# Designing a minibinder against a CsbD-like protein

The target is a CsbD-like domain-containing protein from Bacteroidota.

Target sequence: MDDLRFKGKWNELKGRAKQEWADLTDDDLLYEEGKEDELYGKIQQKTGKAKDEIRNWFNQQLDKL

Starting binder sequence: NHNNSENQKIIRRLRREIRALLAEMLSLIMKMAHLEELFEESEGDEDRRREIRREMRTAYRQFEDVKEELARVRRKLRRALQ

In silico complex, binder last:
């Protein structure tokens, strides 16, 4: 049985996001399954970045996991 | 030009599929992270822990299926870009 630590994977993604966009807080990055577009929209409101840019950034981080 | 236009439609479709698969992957990571929290919080409730383990196994299988499909679609995209 694989010993998977997905809480750790999510915490790592959050940490990278806070390094990339310094104004983000843990509340901005609250996760809800299936609501990625809402997550990207919340980041957009805080950073002023295009939603597609935010999505592409997350997709790049997922490739590194 | 017709063949070039059809190839560009294929490329756009494959890129949409990759974007959708990556979104599903993120959702599954978030779901499994939440299930791990619930497992930690359910100490002493073995019926609850058994249910969470079952849900975790299902989510993990879905995550592996998404990874396999992502690899397939990426191979198709690489060929279309050649």

All structures and effects on binding described here are computed predictions, not measurements.

## The central face of helix 1 and neighboring helix 2

Step 1 combines Leu26His, Lys31Glu and Glu36Arg in the binder, and binding is expected to decrease relative to the starting baseline. Originally, Leu26 rests against target Glu36, Tyr40 and Leu62, and Lys31 against target Glu33. The binder's own Glu36 hydrogen-bonds to the backbone of target Phe6 and Lys7. Arginine cannot accept such bonds, and histidine is more polar than leucine, but the variant has no reliable pose and no single substitution can be blamed.

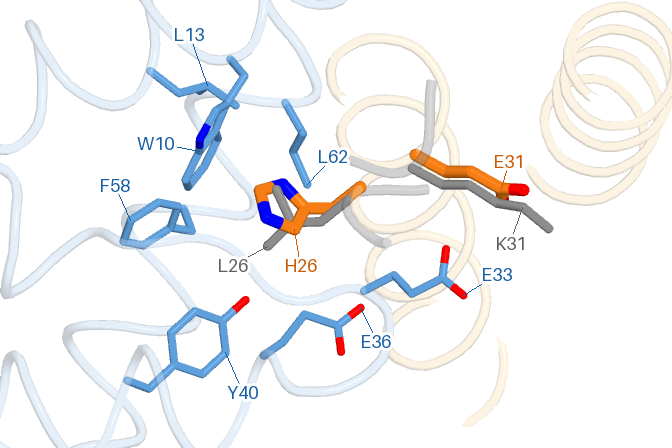
Leu26His and Lys31Glu are overlaid on the earlier pose near target Glu33, Tyr40 and Leu62, with old side chains gray, new ones orange and target residues blue. Only one of the repeated predictions is pictured each time, with dashes for its possible hydrogen bonds; a bond that most other predictions lack is treated as absent in the text.

If you make Phe63Tyr in step 2, predicted binding goes up sharply. Either ring, projecting from helix 2, lies against target Phe6. Elsewhere, binder Leu26 trades target Glu36 and Leu62 for Phe58, while binder Met30 and Lys31 reach target Leu39 and Tyr31, respectively. The added hydroxyl has no evident partner, so the benefit may come from a resettling of helix 1. Tyr63 enters the baseline.

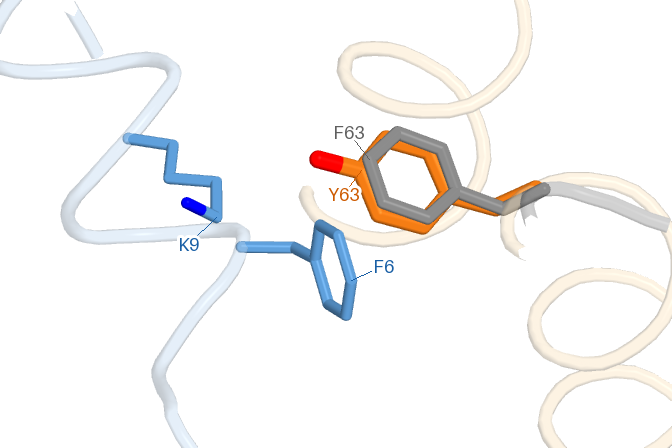
Phe63Tyr is shown beside target Phe6 and Lys9.

In step 3, the Ile29Val substitution is predicted to hurt binding badly. Valine, one carbon smaller, still meets target Phe6 and Trp10, while target Leu62 passes from binder Leu22 to Leu26. These modest changes do not explain so large a loss. Ile29 stays.

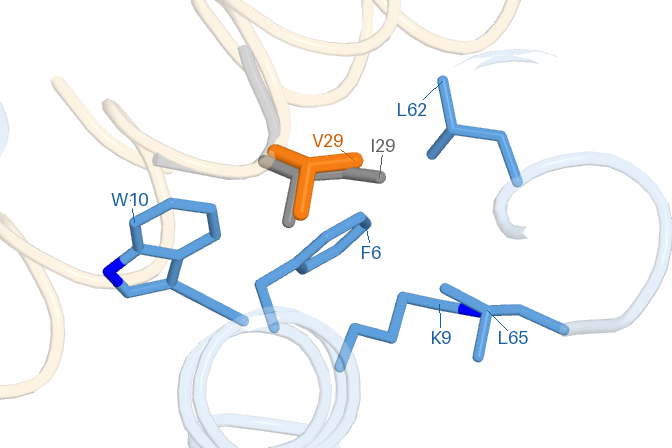
Ile29Val is shown among target Phe6, Trp10 and Leu62.

With Leu22Glu installed in step 4, the design is modelled as a far inferior binder. Leucine touches target Asn59 and Leu62; glutamate hydrogen-bonds to Asn59 but gives up Leu62, and binder Ile29 moves from target Trp10 to Leu62. In this background, the new bond may not repay the disturbed nonpolar packing, and Leu22 is retained.

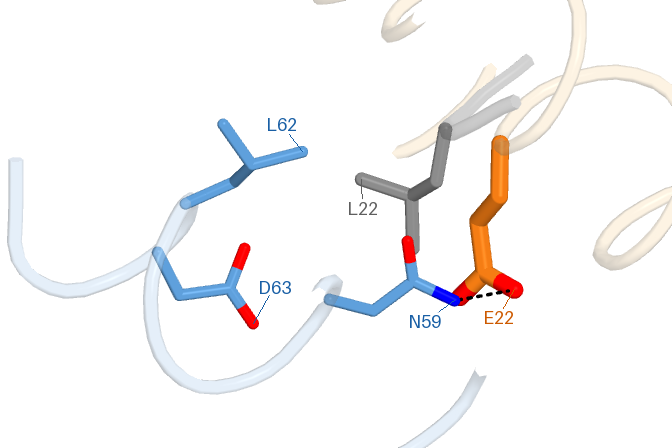
Leu22Glu is shown near target Asn59, Leu62 and Asp63.

Within the binder, the Ile29Ala substitution of step 5 greatly decreases predicted affinity. No dependable pose emerges. A lone methyl group is probably too small to replace isoleucine against the rings of target Phe6 and Trp10, and the baseline stands.

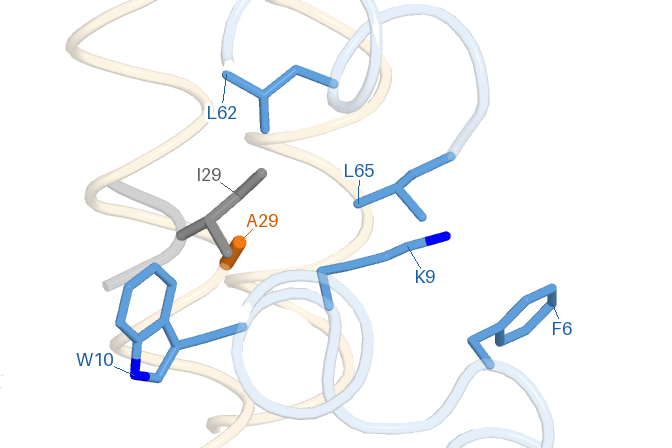
Ile29Ala is shown with target Phe6, Trp10 and Leu62.

## Along the length of helix 1

For Arg19Glu in step 6, the computed verdict is improved binding. Binder Arg19 lies against target Arg55, bringing two positive charges together, whereas glutamate only grazes target Asn56 and Asn59. Binder Leu26 also regains target Leu62. Relief of repulsion is the likely benefit, which suggests that some contacts are worth removing. Glu19 is carried forward.

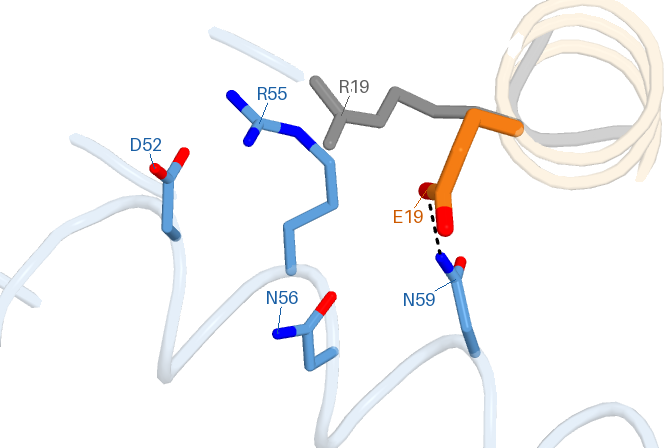
Arg19Glu is shown near target Arg55, Asn56 and Asn59.

Once Lys31Asn is introduced in step 7, binding is expected to fall far below the baseline. Lysine leans on target Tyr31, but asparagine finds no lasting partner. The pose shifts, and binder Leu26 loses target Tyr40 and Leu62. Lysine's long hydrocarbon stem may help seat the helix, and Lys31 remains.

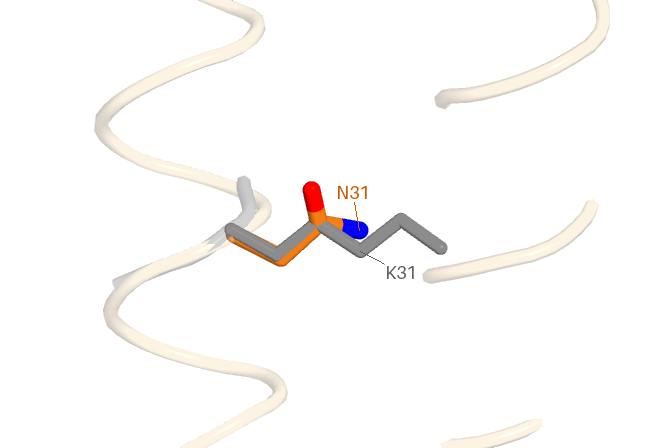
Lys31Asn is shown with the old binder overlaid on the new pose.

If you make Glu19Phe, Glu36Asn and Glu37Lys together in step 8, predicted binding goes down steeply. In the baseline, binder Glu36 hydrogen-bonds to the backbone of target Arg5, Phe6 and Lys7, and binder Glu37 touches that same lysine. Asparagine may fall short of the backbone, and Lys37 could repel target Lys7. The variant cannot be placed reliably, however, and Phe19 may also contribute. All three are discarded.

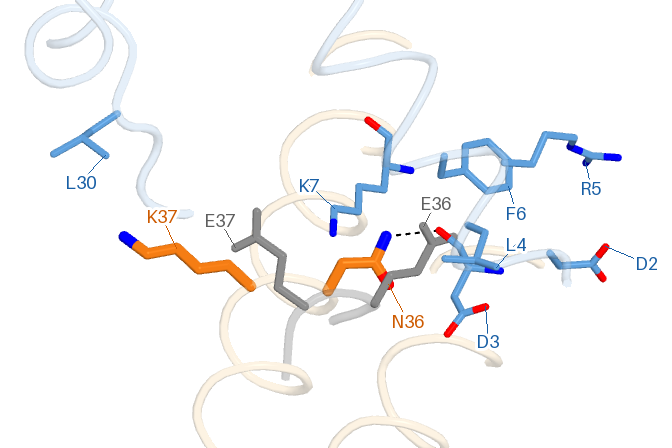
Glu36Asn and Glu37Lys are shown beside target Arg5, Phe6 and Lys7.

In step 9, the Met25Arg substitution helps modelled binding. Methionine has no consistent target contact, whereas arginine hydrogen-bonds to target Asn59, lies along Leu62 and forms a salt bridge with Asp63. Its nonpolar stem and charged tip appear to suit this mixed surface. Nearby, binder Leu22 releases target Leu62 and gains a hydrogen bond from its backbone to target Asn59. Arg25 joins the baseline.

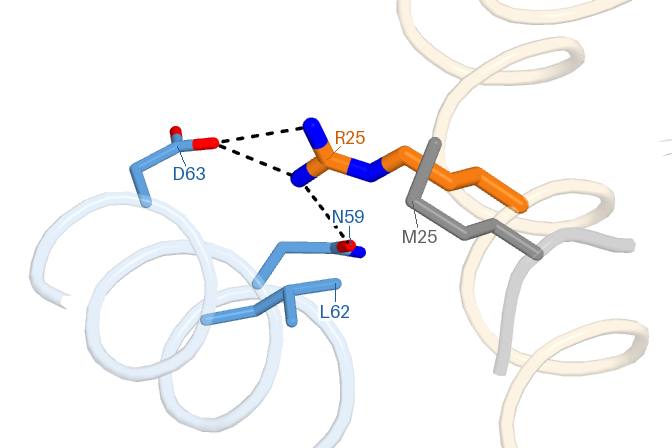
Met25Arg is shown with target Asn59, Leu62 and Asp63.

With Ser42Asn installed in step 10, the design is predicted to be an equivalent binder. Neither residue engages the target consistently, so this polar exchange probably has little to act on. Ser42 stays.

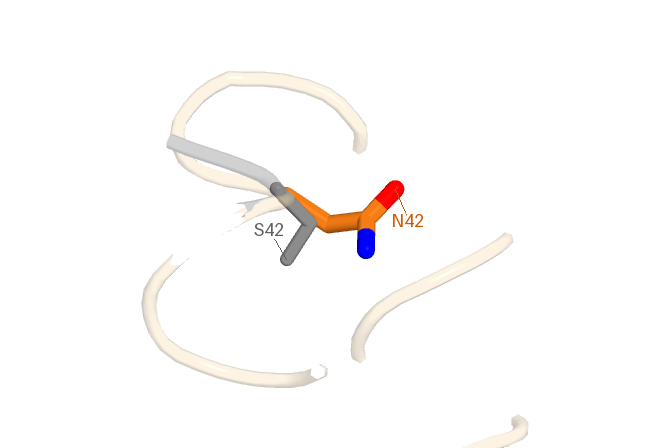
Ser42Asn is shown with no target residue close enough to draw.

The binder's Ser27Ala substitution in step 11 leaves predicted affinity about the same. Serine hydrogen-bonds to target Glu36, while alanine simply touches it, and binder Leu26 recovers target Tyr40. Either the bond is worth little or the packing may offset its loss. The baseline keeps Ser27.

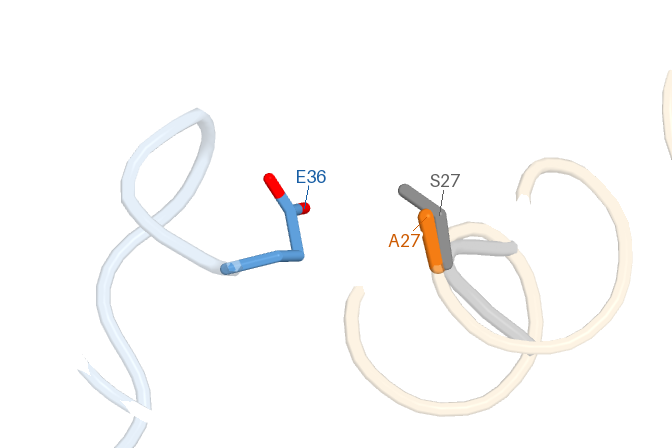
Ser27Ala is shown beside target Glu36.

## Around target Phe6 and Lys7

For Arg25Val, Ala33Trp and Glu36Trp in step 12, the computed verdict is much worse binding. Valine cannot reproduce the salt bridge to target Asp63. One tryptophan replaces a small alanine nestled against target Phe6, Lys7 and Trp10, and the other removes the carboxylate that holds the target backbone. Each is a plausible liability, but no trustworthy pose results and their effects cannot be separated. None is kept.

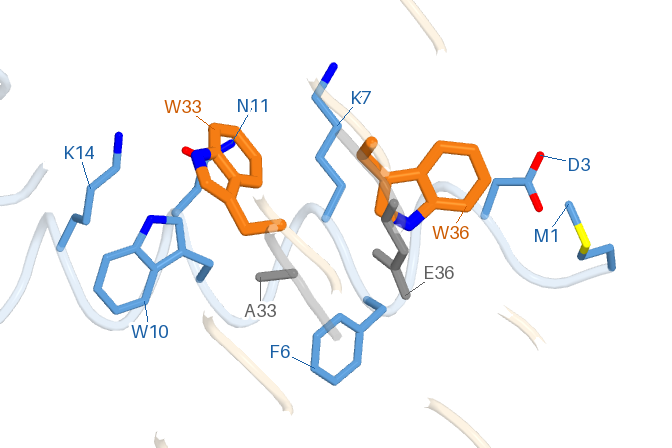
Ala33Trp and Glu36Trp are shown near target Phe6, Lys7 and Trp10.

Once Tyr60Phe is introduced in step 13, binding is expected to stay level with the baseline. This helix 2 position loses target Met1 but keeps its ring against Phe6, suggesting that the hydroxyl is dispensable. Tyr60 remains.

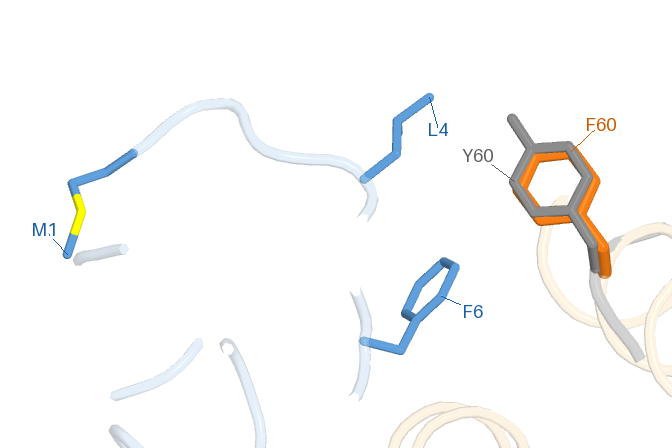
Tyr60Phe is shown with target Met1, Leu4 and Phe6.

If you make Glu40Gln in step 14, predicted binding stays put. A salt bridge to target Lys7 becomes a hydrogen bond, so a neutral polar partner apparently serves about as well as a charged one. The baseline retains Glu40.

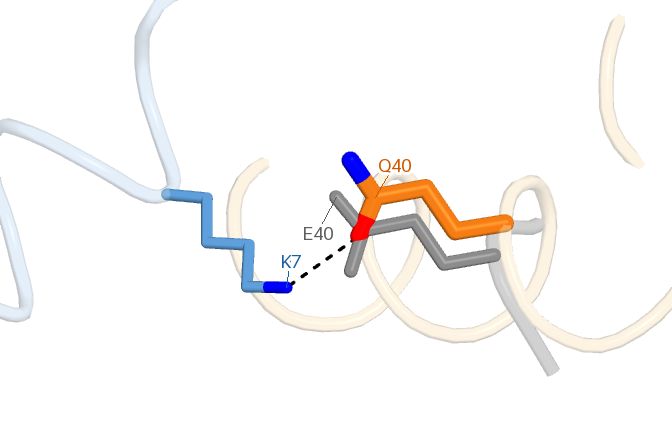
Glu40Gln is shown beside target Lys7.

In step 15, Ala33Trp alone is predicted to hurt binding severely. Alanine fits against target Phe6, Lys7 and Trp10, whereas tryptophan meets Trp10 and Phe58 in a shifted pose. Binder Met30 loses target Trp10, and binder Lys67 approaches the like-charged target Lys9. The bulky ring probably forces the helix out of position, so Ala33 stays.

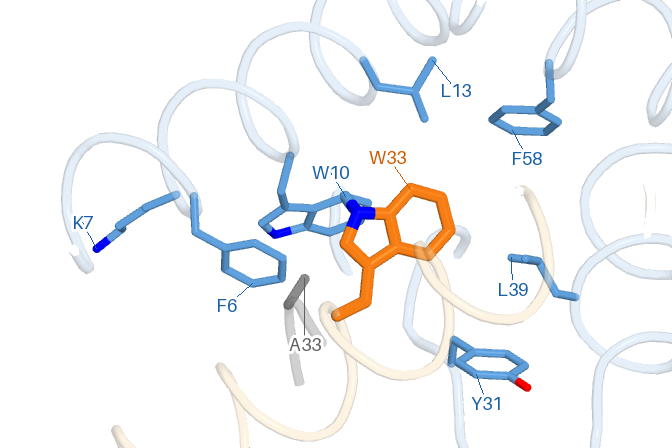
Ala33Trp is shown among target Phe6, Lys7, Trp10 and Phe58.

With Leu22Glu, Ile29Val and Met32Ile installed in step 16, the design is modelled as a superior binder. Glu22 preserves the contacts with target Asn59, although it sits near the like-charged Asp63. Val29 keeps target Phe6 and Leu62 but loses Lys9, and Ile32 touches Phe6 as methionine does. Binder Arg74 gains a salt bridge with target Asp63. All three substitutions are carried forward.

Two of them are strongly unfavorable alone in an earlier baseline. Binder Arg25 now covers target Leu62, which may make Leu22 easier to replace, and Ile32 may complement the smaller Val29. These are inferences, and no one substitution can take the credit.

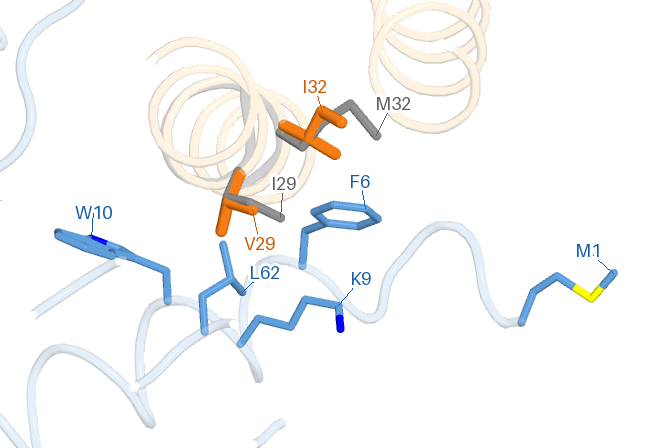
Ile29Val and Met32Ile are shown near target Phe6, Lys9, Trp10 and Leu62.

## The whole interface

The best design carries Arg19Glu, Leu22Glu, Met25Arg, Ile29Val, Met32Ile and Phe63Tyr, and it is predicted to bind far better than the starting design.

Final binder sequence: NHNNSENQKIIRRLRREIEALEAERLSLVMKIAHLEELFEESEGDEDRRREIRREMRTAYRQYEDVKEELARVRRKLRRALQ

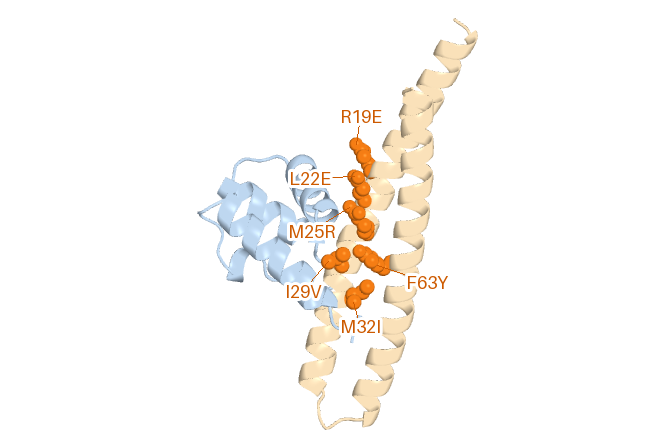
The final complex shows the target in pale blue and the binder in pale orange, with side chains that differ from the start as orange spheres.

The predictions favor a nonpolar cluster around target Phe6, built from binder positions 29, 32, 33, 60 and 63. Position 33 should stay small, tyrosine is preferred to phenylalanine at 63, and either ring serves at 60. Position 29 suits a branched hydrophobic residue, with valine succeeding only in the later background that includes Glu22, Arg25 and Ile32. Binder Leu26 and Met30 extend the packing to target Phe58, Trp10 and Tyr31.

Polar contacts flank this cluster. On one side, binder Glu36 holds the backbone of target Phe6 and Lys7, and either glutamate or glutamine at 40 partners that lysine. On the other, binder Arg25 engages target Asn59, Leu62 and Asp63. Binder positions 27 and 42 tolerate the modest substitutions tried.

The predictions disfavor arginine at binder position 19 beside target Arg55, alanine at 29, asparagine in place of Lys31 and tryptophan at 33. Every variant that replaces binder Glu36 also fares worse, although each carries other substitutions too.